Side-chain variation in a minibinder designed against an ArnR1-like domain

The surface covered by the binder combined a helical patch rich in aromatic residues with neighbouring loops and a small region of strand. It belonged to an ArnR1-like winged helix-turn-helix domain-containing protein from a Candidatus Bathyarchaeota archaeon. All structures and binding outcomes described here were predicted, not measured.

The target sequence was: MFFPYIILSSTYISEDAGFILKPKGSFGRRNRIDILYQILLLCQEPQQKTWVMFKCNLSYELLQNYIGFLISNDFLRVLKTEDNKEYYQTTEKGKNLLREYKKIKSYFSES

The starting design, a helical minibinder of 94 residues, was: SEEEREFLRFFSLAQEQYNAVRELAGGDDEAIEAIIEALARSKREDVRVLAAALFSMFREARSGEQSKKEPEAFIEENRALFRRYKAIRERLAQ

Predicted structure:
Amino acid sequence: MFFPYIILSSTYISEDAGFILKPKGSFGRRNRIDILYQILLLCQEPQQKTWVMFKCNLSYELLQNYIGFLISNDFLRVLKTEDNKEYYQTTEKGKNLLREYKKIKSYFSES
Amino acid sequence: SEEEREFLRFFSLAQEQYNAVRELAGGDDEAIEAIIEALARSKREDVRVLAAALFSMFREARSGEQSKKEPEAFIEENRALFRRYKAIRERLAQ
């Protein structure tokens, strides 16, 4: 009884969200380059926006900003199916960026 | 579309709540499940629908690499939950 009440009653109710719990924020401390990498890596296979949000742990607003940047720079393209579903796929230019990113990261990896 | 944007906002909020549950539980699956079960017993109908969305995310996160489950089933499950959530919220606003 008291354990669920304590969890629900004090720290985790958000008026803006309309939900009971709100993260403390430590979970989302990735830099922008790492997030771009994650999206491009995931979208090497065509992906729906919702799945990208889930797998890359992005809010709707952050996702829109990252997708917008990637599309306008031709790193990501939109594919539409006959059902009007939209998928996002990493372009060849995006794959090149991934390869350069991997090189840079490997220089900082533990040997 | 406006409905698609509303769905994505719902999903984003559900994801934030799921992340908060995971953080609170320290990643312990039994604790995660117990917290979501408590939310599922809420007096608020909208909270109970949220709990269903959290269970959906919990199950998907646990499926791991063993199952290359079609993302469409997961997405459509959450879209159905969004429609239930929206209907509840619209009723409460009247």

Each trial introduced mutations into the best binder so far, termed the incumbent, and was judged against it.

Trial 1 tested Ala31→Lys in helix 2, where alanine had no lasting target contact. The variant was severely impaired in predicted binding. No reliable complex emerged, a result the contacts did not explain.

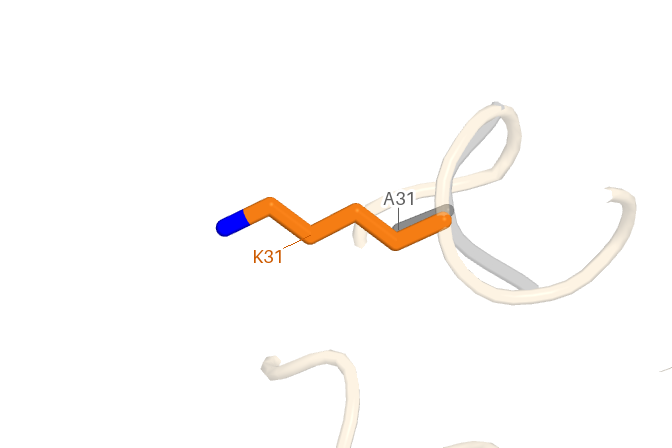
Ala31→Lys overlaid on the incumbent's pose, with the old side chain gray and the new orange; target residues, blue elsewhere, were too distant to draw. Dashes in these pictures mark polar contacts in a single prediction; only those that persist from model to model count as bonds in the text.

Trial 2 combined Phe11→Leu and Ile75→Thr. Phe11 in helix 1 rested against target Thr50, Met53 and Phe54, and Ile75 in helix 4 against target Gln48 and Thr50. The pair greatly undermined the modelled interaction, leaving no dependable pose. Reduced hydrophobic coverage was a plausible cause, although neither mutation was isolated.

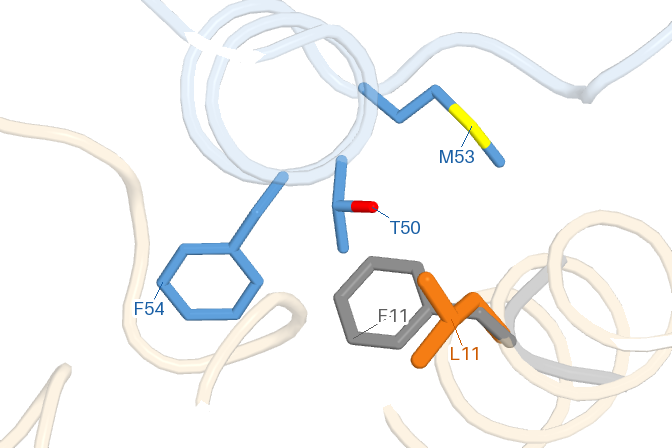
Phe11→Leu overlaid on the incumbent's pose, with target Thr50, Met53 and Phe54.

Trial 3 introduced Ser12→Arg and Glu60→Arg. Ser12 lay against target Tyr60 and hydrogen-bonded to its backbone, while binder Glu60 in helix 3 contacted target Trp51 and Phe54. Predicted binding was sharply diminished, and the binder's placement became uncertain. Either bulky arginine may have crowded its site.

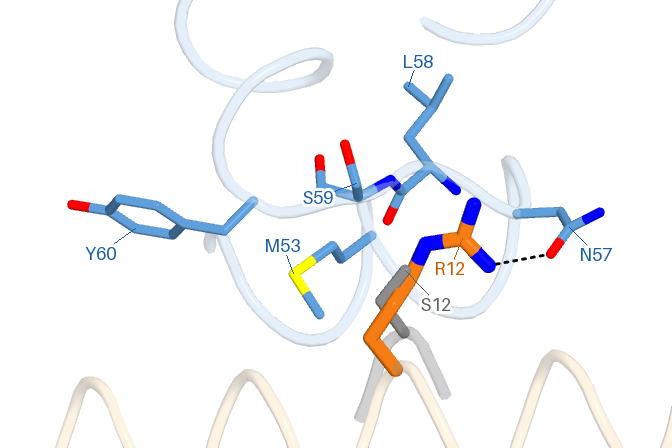
Ser12→Arg, with target Met53, Ser59 and Tyr60.

Trial 4 made Arg5→Glu in helix 1, where arginine grazed target Tyr60. Computed engagement waned markedly, and no clear pose remained. The charge reversal may have introduced repulsion from nearby target Glu61.

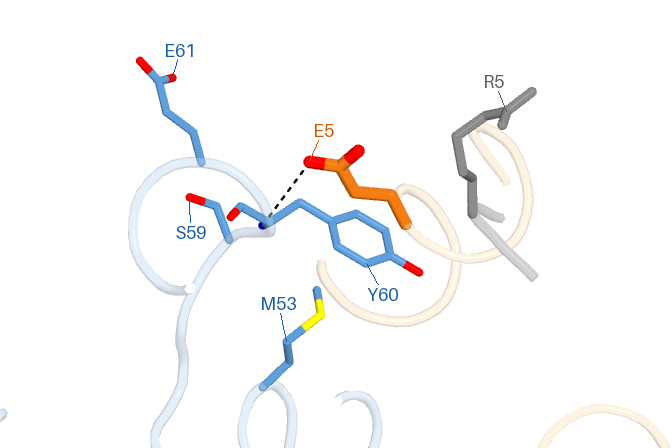
Arg5→Glu, with target Tyr60 and Glu61.

Trial 5 paired Ala20→Trp with Arg44→His. Ala20 in helix 1 sat against target Leu21 and Pro23, and Arg44, in a binder loop, brushed target Gly18. Predicted binding suffered badly, with no convincing complex. Tryptophan may have been too large for its site, but histidine could also have contributed.

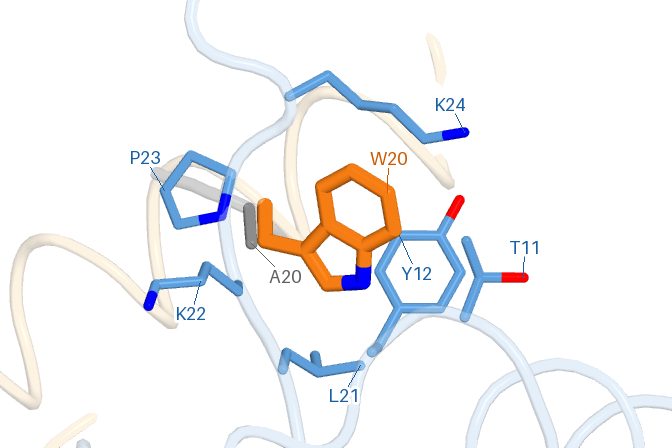
Ala20→Trp overlaid on the incumbent's pose, with target Tyr12, Leu21 and Pro23.

Trial 6 tested Met57→Glu in helix 3, where methionine leaned on target Phe54. Relative to the incumbent, the mutation conferred far weaker predicted binding. The geometry was unresolved, but burying a carboxylate against an aromatic ring was probably costly.

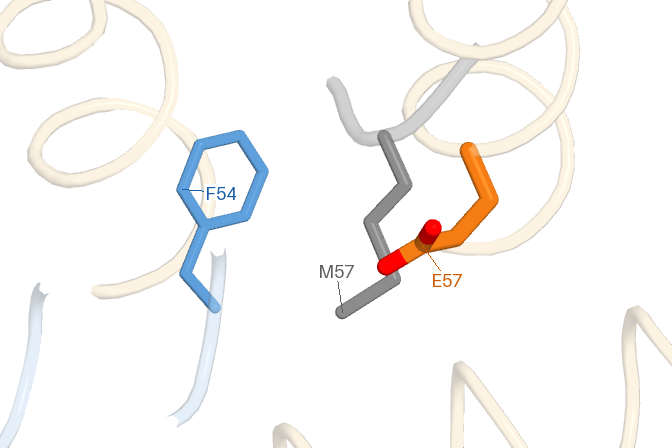
Met57→Glu, with target Phe54.

Trial 7 made Gln15→Leu in helix 1, where glutamine hydrogen-bonded to the backbone of target Met53, Phe54 and Leu58. The variant was greatly improved in predicted binding and became the incumbent. Leu15 packed against target Phe54 and Asn57. Buried polar groups must give up their bonds to water, so nonpolar packing may have been worth more than the original hydrogen bonds.

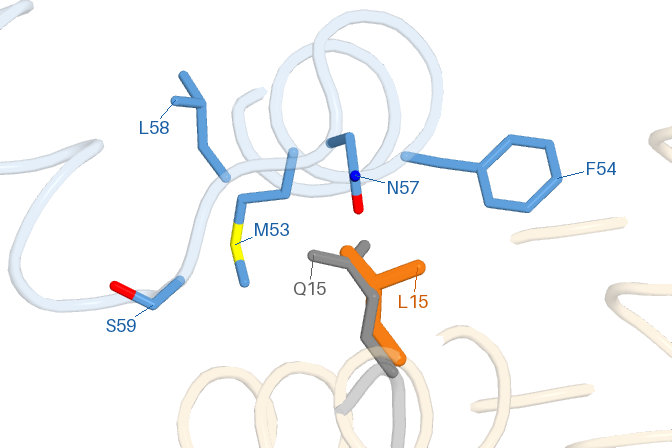
Gln15→Leu, with target Met53, Phe54, Asn57 and Leu58.

Trial 8 introduced Ile32→Thr in helix 2, at a position without consistent target contact. The mutation severely undermined the computed interaction, and no trustworthy pose resulted. The contacts offered no explanation, although threonine might have disturbed the binder's own packing.

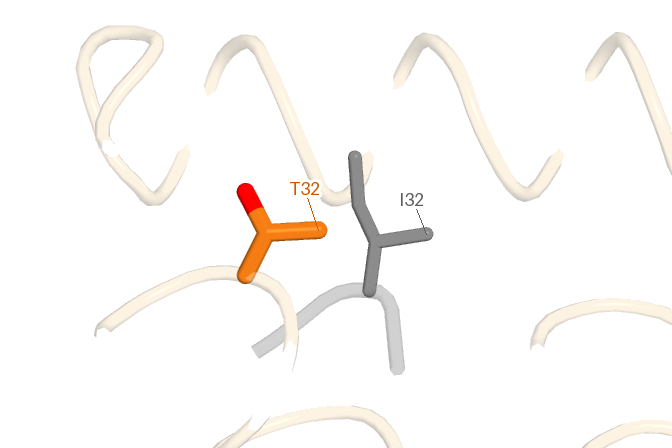
Ile32→Thr, with no target residue near enough to draw.

Trial 9 tested Glu23→Gln in helix 1, where glutamate now only skimmed target Pro23 and Lys24. Predicted binding was essentially preserved, and the incumbent was retained. Glutamine kept both light contacts in a shifted pose, suggesting that the charge mattered little.

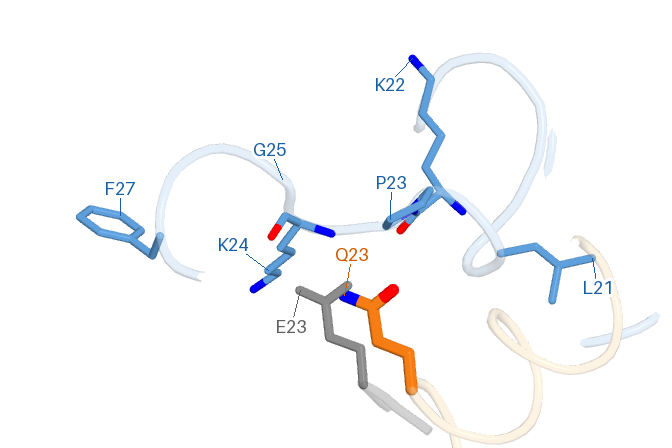
Glu23→Gln, with target Pro23, Lys24 and Phe27.

Trial 10 combined Gln17→His and Glu72→Val. Gln17 hydrogen-bonded to the backbone of target Leu21, while Glu72 in helix 4 formed a salt bridge with target Lys85 and a hydrogen bond to Tyr87. Modelled engagement waned, and the pair was discarded. In an altered pose, His17 met target Phe19 and Ile20, bonding to the latter's backbone, and binder Glu23 reached target Phe27. Val72 merely brushed target Gln48. The gains apparently failed to offset the losses, but neither mutation could be blamed alone.

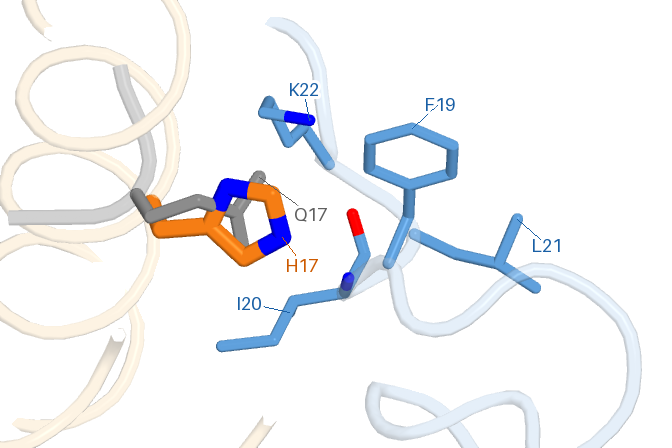
Gln17→His, with target Phe19, Ile20 and Leu21.

Trial 11 paired Phe7→Tyr with Ala31→Lys. Phe7 in helix 1 rested on target Thr50, whereas Ala31 had no regular target partner. Predicted binding improved, and both mutations were carried forward. Tyr7 kept the packing and added a hydrogen bond to Thr50, while Lys31 formed no lasting contact. That bond was a plausible explanation, though tyrosine was never tested alone. The contrast with trial 1 suggested that the effect of Lys31 depended on the surrounding sequence.

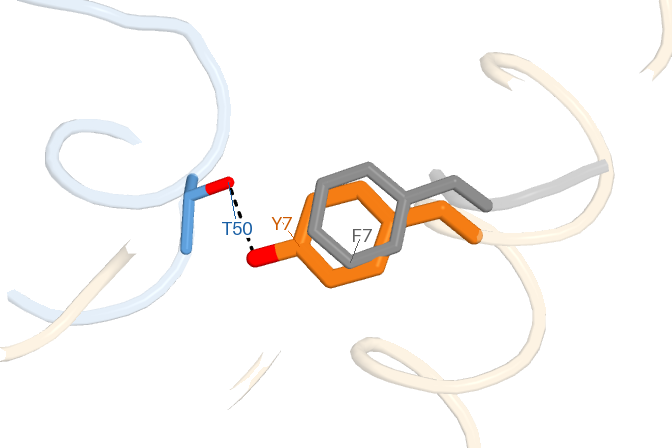
Phe7→Tyr, with target Thr50.

Trial 12 made Glu72→Lys, where glutamate in the new incumbent hydrogen-bonded to target Tyr87. The mutation conferred no appreciable change in predicted binding and was not adopted. Lysine only grazed Tyr87, and a shift in pose removed the contacts of binder Glu23 with target Lys24 and binder Leu39 with target Phe19. An acid at position 72 thus seemed dispensable.

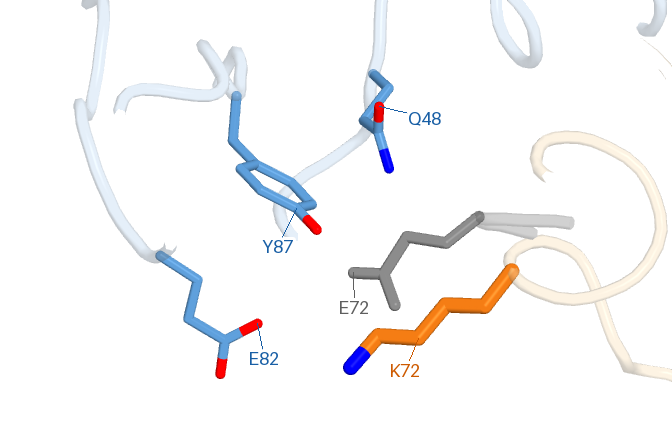
Glu72→Lys, with target Gln48, Glu82 and Tyr87.

Trial 13 introduced Gln17→Glu and Arg44→Ile. Gln17 now lay against target Phe19, and Arg44 lightly touched target Glu15. The variant was heavily impaired in computed binding and could not be placed reliably. A charge beside the hydrophobic target loop, loss of the arginine, or both may have been responsible.

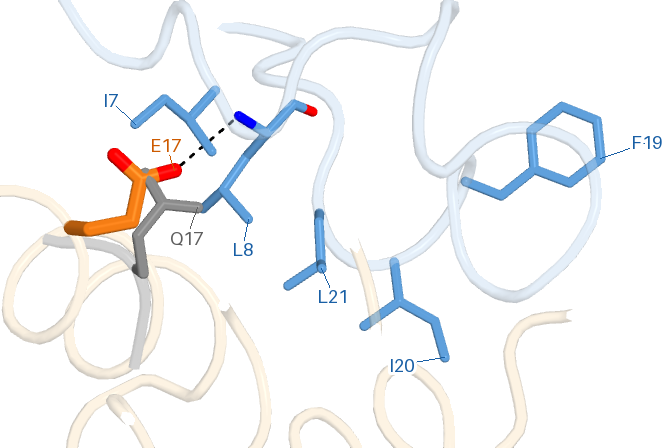
Gln17→Glu, with target Phe19, Ile20 and Leu21.

Trial 14 tested Met57→Ile, at the methionine adjoining target Phe54. The predicted strength of the interaction was largely undisturbed, and the incumbent stood. Isoleucine kept that contact, but the pose moved. Binder Leu15 and Glu16 reached target Phe27, and binder Asn19 bonded to the backbone of target Ser26, while Leu15 left target Phe54 and Glu23 left target Lys24. Taken with trial 6, this suggested that position 57 needed nonpolar character more than a particular shape.

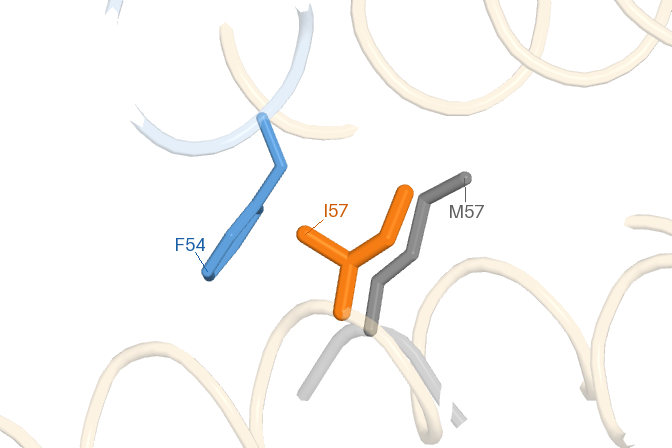
Met57→Ile, with target Phe54.

Trial 15 combined Val47→Ile and Ile75→Val. Val47 in helix 3 lacked persistent target contact, while Ile75 met target Gln48 and Thr50. Modelled binding was roughly preserved, and neither mutation was kept. Ile47 skimmed target Gly18, and Val75 retained both partners, probably because it remained branched and nonpolar. The shifted pose gained the same target Phe27 and Ser26 contacts as in trial 14, but lost those of Glu23 with target Lys24 and Leu39 with target Phe19.

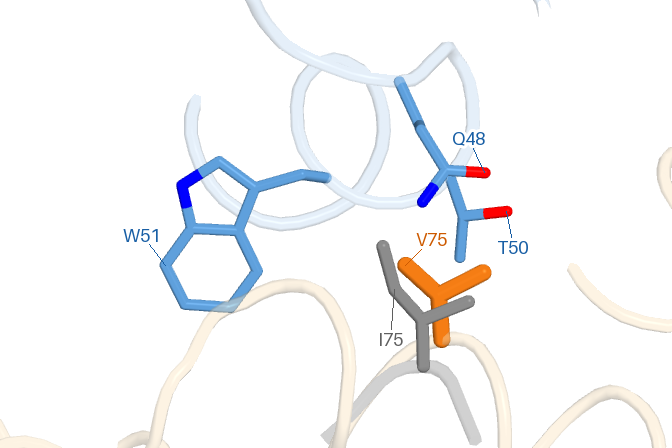
Ile75→Val, with target Gln48, Thr50 and Trp51.

Trial 16 paired Arg44→Leu with Phe74→Leu. Arg44 grazed target Glu15, and Phe74 in helix 4 nestled against target Trp51 and Phe54. Predicted binding suffered, and the pair was rejected. Leu44 had no stable target contact, while Leu74 kept both aromatic partners. As the pose changed, binder Leu8, Ser12 and Leu15 gained contact with target Met53, Leu15 left target Asn57, and Glu23 lost its bond to the backbone of target Lys24. Poorer aromatic packing or the missing arginine could have explained the decline.

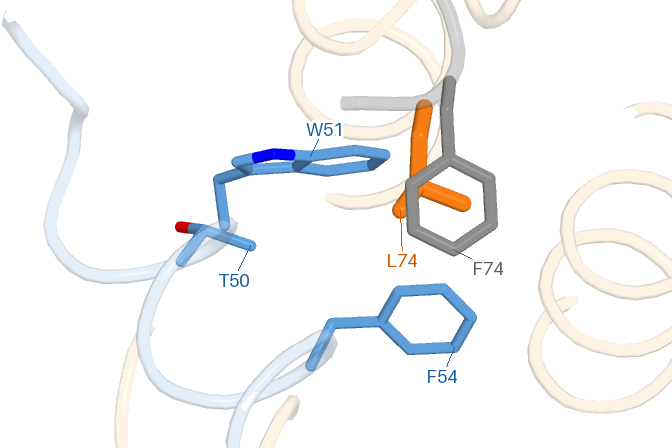
Phe74→Leu, with target Thr50, Trp51 and Phe54.

The best design overall came from trial 11 and carried Phe7→Tyr, Gln15→Leu and Ala31→Lys. Its interface was confidently modelled, and its predicted binding far surpassed that of the starting design.

Its sequence was: SEEEREYLRFFSLALEQYNAVRELAGGDDEKIEAIIEALARSKREDVRVLAAALFSMFREARSGEQSKKEPEAFIEENRALFRRYKAIRERLAQ

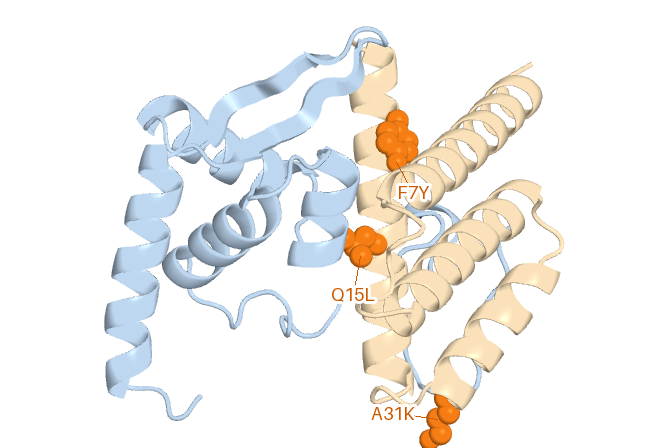
The final complex, with the target pale blue, the binder pale orange and the mutated side chains as orange spheres.

The predictions favored an interface carried mainly by binder helix 1, with support from helices 3 and 4. The target patch of Thr50, Trp51, Met53 and Phe54 appeared to want nonpolar cover: leucine at binder position 15, methionine or isoleucine at 57 and, on the evidence of paired mutations, phenylalanine at 11 and 74, isoleucine or valine at 75, and a hydrogen-bonding tyrosine at 7. Paired trials also argued tentatively for keeping positions 12 and 20 small and retaining Gln17, Arg44 and Glu60, whereas the acids at 23 and 72 were replaceable. The clearest binder substitutions to avoid were glutamate at 5 or 57 and threonine at 32.